# Ranking minibinder variants against a Nocardia carrier domain-containing protein

The target was a carrier domain-containing protein from Nocardia, possibly just one domain of it.

Target sequence: MPDTLPIRDYVAEFLRTHCDLEFDDIPPGATLDDLEVDSLTVLSIIVLVEKEYGLELPERRVAAARTFAELMDVLGVRIAAAP

Starting binder: SNSTLLVATVLFRSKKTGKLEVFRLAAVKYDKDILLRAFLVLASDLKNPLAYYRFTASPKDEIKDVAKNVIEAVAKEQGLTILKATFKFIEINE

Predicted starting complex, target first:
């Protein structure tokens, strides 16, 4: 069994360390602009997740994501209505 | 291990249209390869990418050299003049 984190936990650590954002405090409808998460940060998350988890995420959906929930959906990270 | 994340923003001018275009890329090197993803956008319309890129490279290559080669290849393919390139390394640890 691999010892790697679930994608959610990996992304949460990145957000905390590099964006000063706490995953569980982010409203799912918050825009990436409101969170000050720019396209370079999004690309960084994407390339790291793809490499760490052996995924190939669709470029069009990556580029189209505007909210935190949309970005998590692209990454395959489930966000519960009441986390 | 350690992972190295390279990010870059490159400002281009289109030879064909004279318009400014922005290229943003992220690349990561692990033990086995380098993975790079990038977007090309108009500076006047940052929400609508003109093109998307995904490249892989040999782990024997240096990550910054791979990024430079991609930037030069995109510039040649798309008819762009490189005006400025800014690179930043970010350490990613567990």
């Amino acid at each position: 069994m691999p010892d790697t984190l679930p994608i959610r936990d990996y992304v949460a650590e990145f957000l905390r360390t590099h964006c000063d954002l706490e995953f569980d405090d982010i409203p799912p409808g918050a825009t990436l602009d409101d969170l000050e998460v720019d396209s370079l940060t999004v690309l960084s998350i994407i390339v790291l997740v793809e490499k760490e988890y052996g995924l190939e995420l669709p470029e069009r959906r990556v580029a189209a994501a505007r909210t935190f929930a949309e970005l998590m959906d692209v990454l395959g990270v489930r966000i519960a209505a009441a986390p | 291990s350690n992972s190295t994340l390279l990010v870059a923003t490159v400002l281009f001018r289109s030879k064909k249209t004279g318009k400014l275009e922005v290229f943003r890329l992220a690349a990561v090197k692990y033990d086995k390869d380098i993975l790079l993803r990038a977007f090309l956008v108009l500076a006047s319309d940052l929400k609508n990418p003109l093109a998307y890129y995904r490249f892989t490279a040999s782990p024997k290559d240096e990550i910054k050299d791979v990024a430079k080669n991609v930037i030069e290849a995109v510039a040649k393919e798309q008819g762009l003049t490189i005006l400025k390139a800014t690179f930043k390394f970010i350490e990613i640890n567990e």

Nothing was measured in a lab: every structure was predicted, and every effect was judged from the computed interface.

## Trial 1: R24V

R24V, in the binder's second strand, ranked about the same as the starting design, which remained the baseline. Arginine had hydrogen-bonded to target S39 and rested on L40, whereas valine lay against target S39 and L43. The new nonpolar contact may have offset the lost bond.

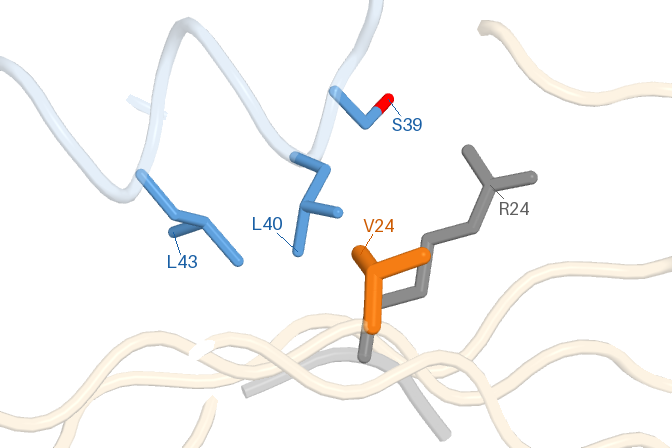
R24V near target S39, L40 and L43, with the old side chain gray, the new one orange and target residues blue. Throughout, dashed lines are the polar contacts of just the one model drawn; only those that persist from model to model count as bonds in the text.

## Trial 2: F39Q

With F39Q in strand 3, predicted affinity held steady, and the change was not kept. Phenylalanine had touched target L43 and A63. Glutamine retained only L43, while binder R37 picked up target V47. The aromatic ring seemed dispensable.

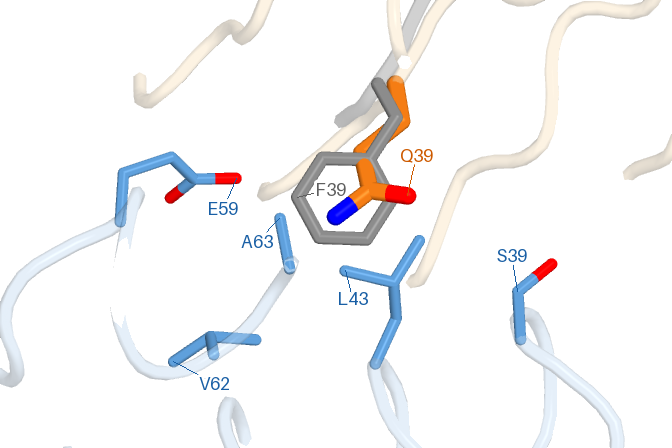
F39Q with target S39, L43, E59, V62 and A63.

## Trial 3: Y30D

Y30D, in strand 2, ranked far better and became the baseline. Tyrosine had simply leaned on target K51; aspartate kept that contact and added a salt bridge. Pairing a negative side chain with the lysine probably explains the gain, which came even though binder K47 now sat near the like charge of target R66.

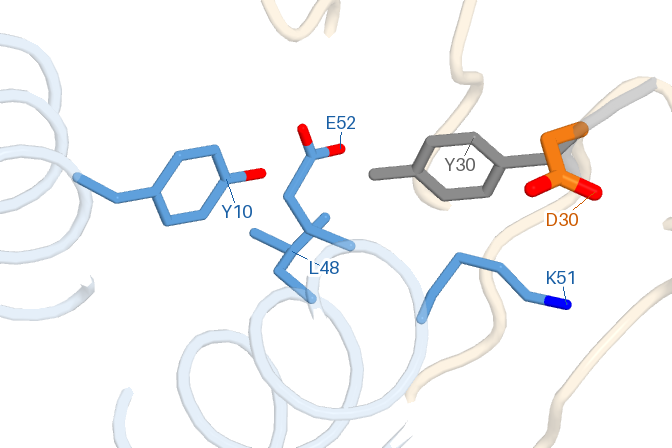
Y30D with target Y10, L48, K51 and E52.

## Trial 4: E94N

E94N, at the binder's C-terminus in strand 5, left computed binding essentially unchanged, so the baseline stood. Glutamate had only grazed target Y10, and asparagine settled against it more fully. That extra contact apparently counted for little.

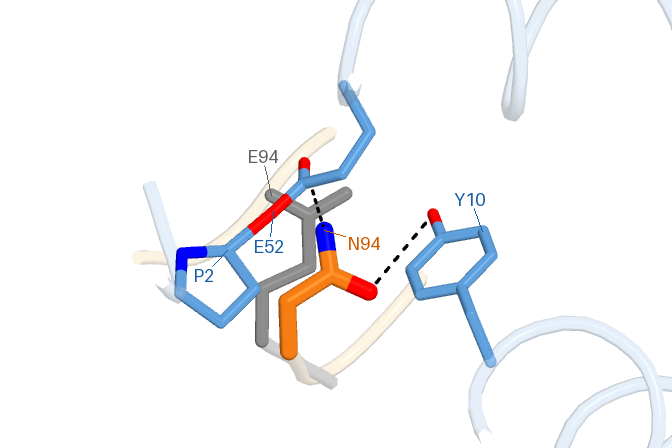
E94N with target P2, Y10 and E52.

## Trial 5: V28D

V28D, in strand 2, made a far poorer predicted binder and was dropped. Valine had nestled against target V47, L48 and K51, and the variant could not be placed reliably. Even with the lysine nearby, aspartate probably paid heavily for shedding water beside two hydrophobic side chains.

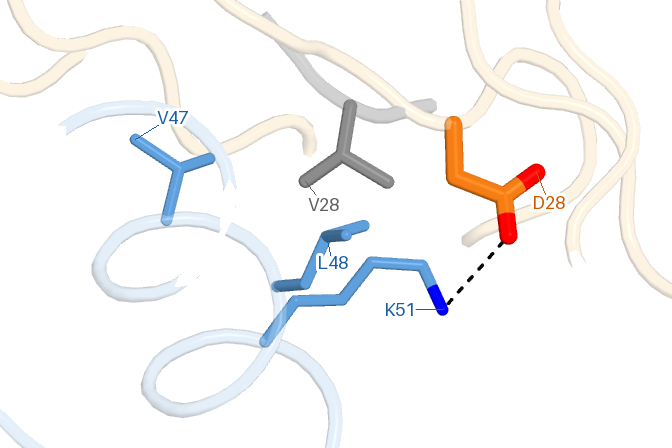
V28D with target V47, L48 and K51.

## Trial 6: L5R/R37F/E91D

Under L5R/R37F/E91D, in strands 1, 3 and 5, predicted affinity decreased sharply, and none was kept. Binder L5 had covered target S44 and L48, while binder E91 only brushed target H18. Binder R37 had touched target I46, E50 and E59, with a salt bridge to E50 and a hydrogen bond to the L57 backbone.

No trustworthy pose emerged. A charge at a nonpolar site and the loss of arginine's polar bonds are both plausible causes, but this trial could not separate them.

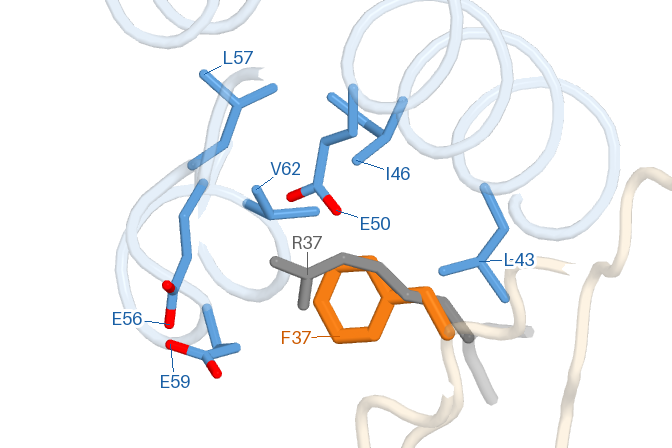
R37F with target L43, I46, E50, E56, L57, E59 and V62.

## Trial 7: R37H

R37H ranked worse, so arginine stayed. Histidine still touched target E50 and E59 and hydrogen-bonded to E50, but the salt bridge, the I46 contact and the bond to the L57 backbone were gone. Being shorter and mostly neutral, it probably suited this acidic patch less well.

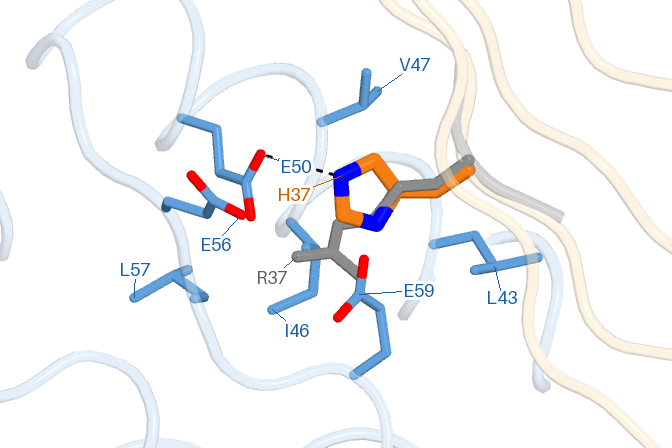
R37H with target I46, E50, L57, E59 and their neighbors.

## Trial 8: R24K/D33E/R54N

R24K/D33E/R54N, across strands 2 to 4, was less likely to bind, by the model, and was set aside. Binder K24 preserved the hydrogen bond to target S39. Binder E33 lost aspartate's salt bridge to target K51. Binder R54 had paired with target E50 and rested on E56, whereas asparagine only skimmed E56 and E59. Binder L35 also slipped off target V47. The lost charge pairs may have mattered, but no single change can be blamed.

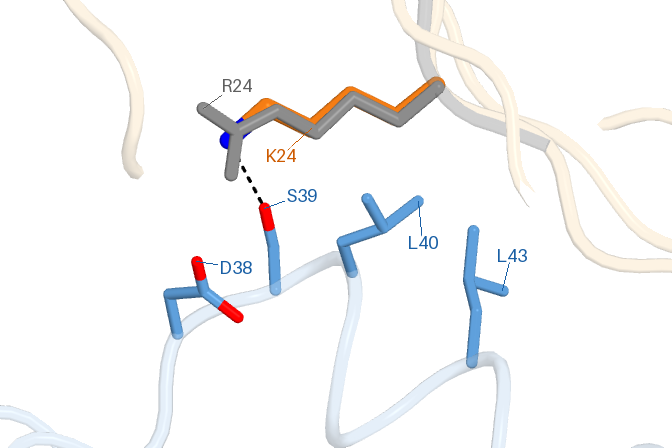
R24K with target D38, S39, L40 and L43.

## Trial 9: L5V

Computed binding went down steeply with L5V, in strand 1, and leucine was retained. Leucine had spanned target S44 and L48; valine reached only L48, and binder V28 lost its own contact with that residue. Both side chains are hydrophobic, so reach and shape were the likely issue.

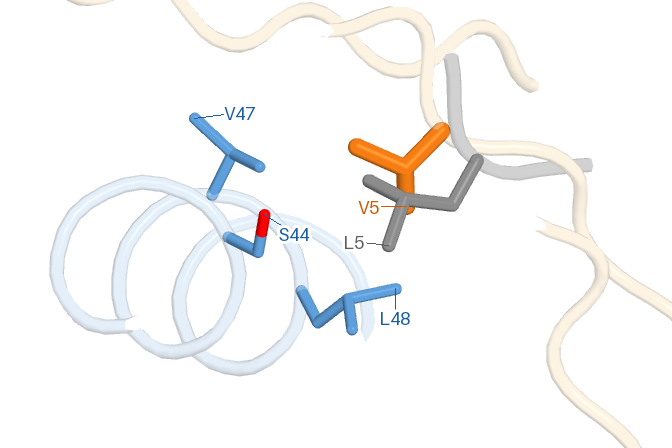
L5V with target S44, V47 and L48.

## Trial 10: A26L

A26L, in strand 2, ranked far worse and was discarded. Alanine had sat against target L43, and the leucine variant had no dependable pose. There was probably too little room for a larger side chain between the strand and the target helix.

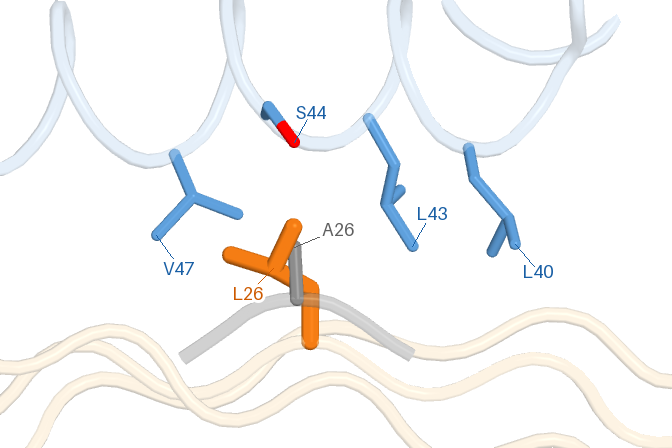
A26L with target L40, L43, S44 and V47.

## Trial 11: T9I/L25D/I90V

T9I/L25D/I90V, in strands 1, 2 and 5, gave a much poorer predicted binder and was not carried forward. The original residues had made only glancing contacts: T9 with target L40, L25 with target L40 and L43, and I90 with target H18. The variant's placement was uncertain, and those contacts do not explain the drop. Aspartate may have disturbed the binder's own fold, but it was not tried alone.

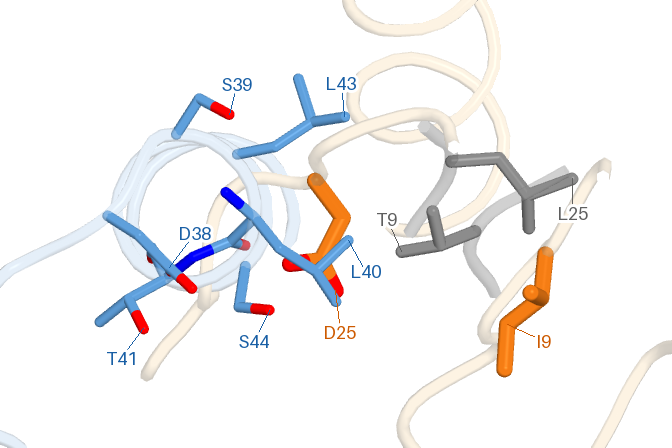
T9I and L25D, laid onto the earlier design's pose, with target D38, S39, L40, T41, L43 and S44.

## Trial 12: F39S

F39S ranked level with the baseline and was not adopted. Serine scarcely reached target L43, where the ring had rested. Elsewhere, binder A26 gained target S44 and binder E94 gained target Y10, while binder P49 left target A63. As with glutamine, the position appeared tolerant.

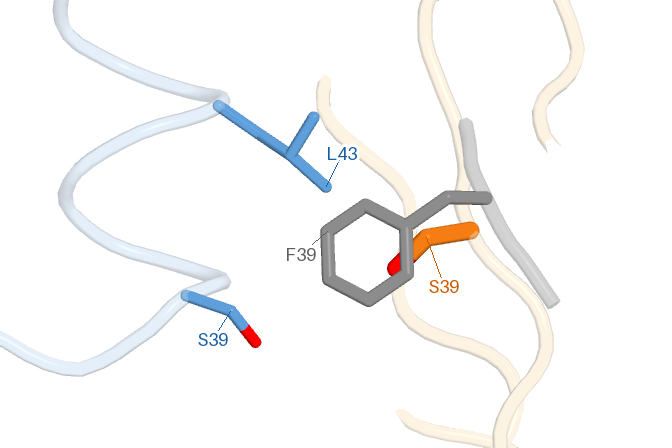
Binder change F39S with target S39 and L43.

## Trial 13: L35Q

Predicted affinity decreased with L35Q, in strand 3, so leucine stayed. It had lain across target V47, E50 and K51, while glutamine held only K51. Leucine probably fit better over the valine and the nonpolar stems of the charged residues. A new hydrogen bond from binder R54 to the target L57 backbone did not make up the difference.

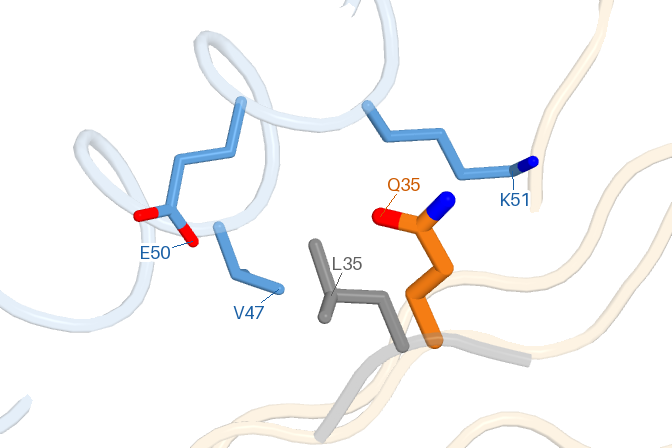
L35Q with target V47, E50 and K51.

## Trial 14: V7Q/D33G/E94N

V7Q/D33G/E94N ranked better, and all three joined Y30D in the baseline. In strand 1, binder Q7 kept valine's contact with target L40 and added a hydrogen bond to S44. Binder N94 lay against target Y10, which glutamate had only grazed, and hydrogen-bonded to Y10 and E52. Binder G33 gave up the salt bridge to target K51. Binder R24 and R54 also lost their bonds to target S39 and E50, respectively.

The new hydrogen bonds may have outweighed those losses. E94N alone had made no difference and the other two were not isolated, so the credit belongs to the set.

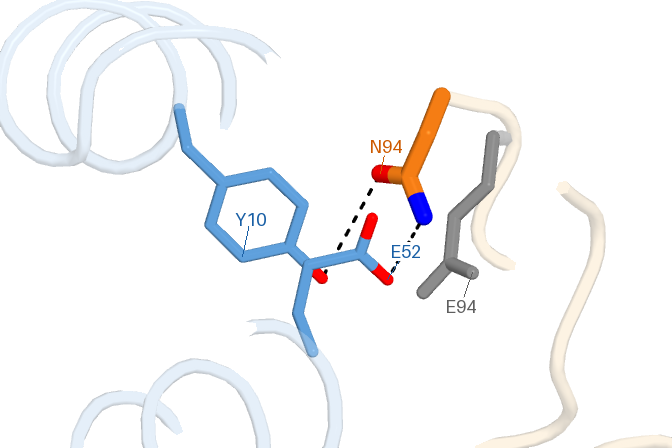
E94N with target Y10 and E52.

## Trial 15: Y52L

Y52L, in strand 4, was about as likely to bind, by the model, and tyrosine was kept. Leucine touched target E59 and A63 just as tyrosine had, suggesting that the ring and hydroxyl were not needed. Among other shifts, binder R24 regained its bond to target S39 and binder L5 lost target L48.

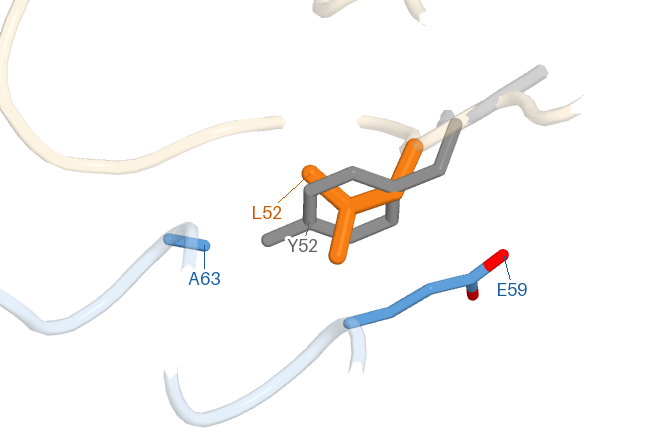
Y52L with target E59 and A63.

## Trial 16: V41F

With V41F, in strand 3, computed binding went up, and the change entered the baseline. Valine had made no consistent target contact, but phenylalanine reached target S39. Binder F39 shifted from target S39 to V62 and A63, and binder R24 recovered its hydrogen bond to target S39. The larger ring probably filled unused space, although binder R37 lost target L43 and binder I92 lost target F14.

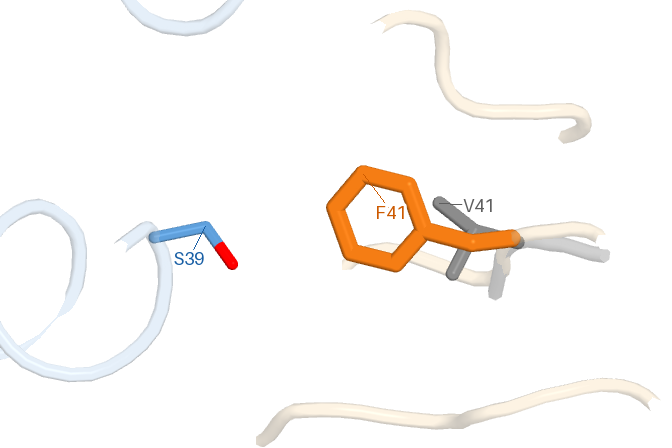
V41F with target S39.

## Trial 17: D30V

D30V, in strand 2, was a poorer predicted binder, so aspartate remained. Valine still touched target K51 but could not form the salt bridge, and new contacts from binder I92 to target F14 and H18 did not compensate. With both tyrosine and valine ranking below aspartate, charge was the likely advantage.

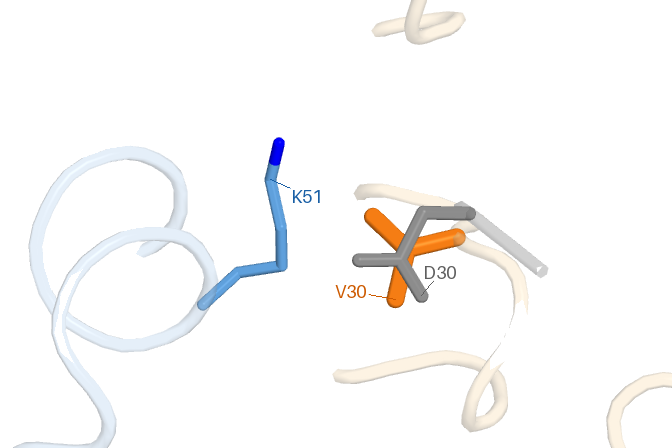
D30V with target K51.

## Y30D/V7Q/D33G/E94N/V41F and what the target wants

The best design carried these five changes, ranked far better than the start, and had a confidently predicted interface.

Final binder: SNSTLLQATVLFRSKKTGKLEVFRLAAVKDDKGILLRAFLFLASDLKNPLAYYRFTASPKDEIKDVAKNVIEAVAKEQGLTILKATFKFIEINN

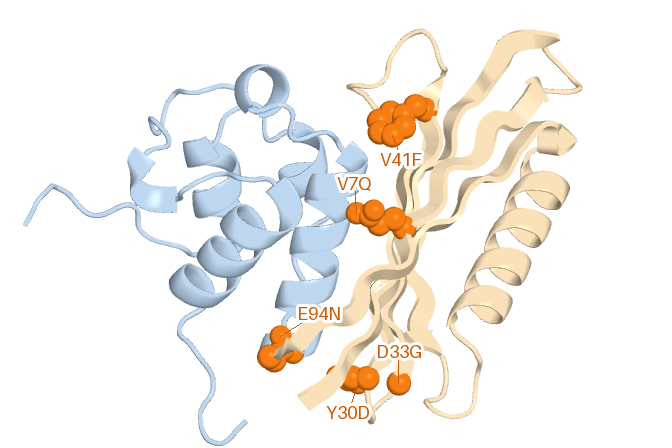
The final complex, with the target pale blue, the binder pale orange and side chains that differ from the start as orange spheres.

The predictions favored a closely fitted nonpolar center over the target helix bearing L43, V47 and L48. On the binder, that meant leucine's reach at position 5, a small alanine at 26, valine at 28 and leucine at 35.

Around that center they favored complementary charges: binder D30 against target K51, and binder R37 against target E50 and the L57 backbone. A bulky binder F41 helped near target S39, and binder Q7, G33 and N94 helped as a group. Binder positions 24, 39 and 52 tolerated the single changes tried.

The model's rankings argued against shortening binder L5, enlarging A26, putting an acid at 28, making L35 polar, or removing the charge at 30 or 37.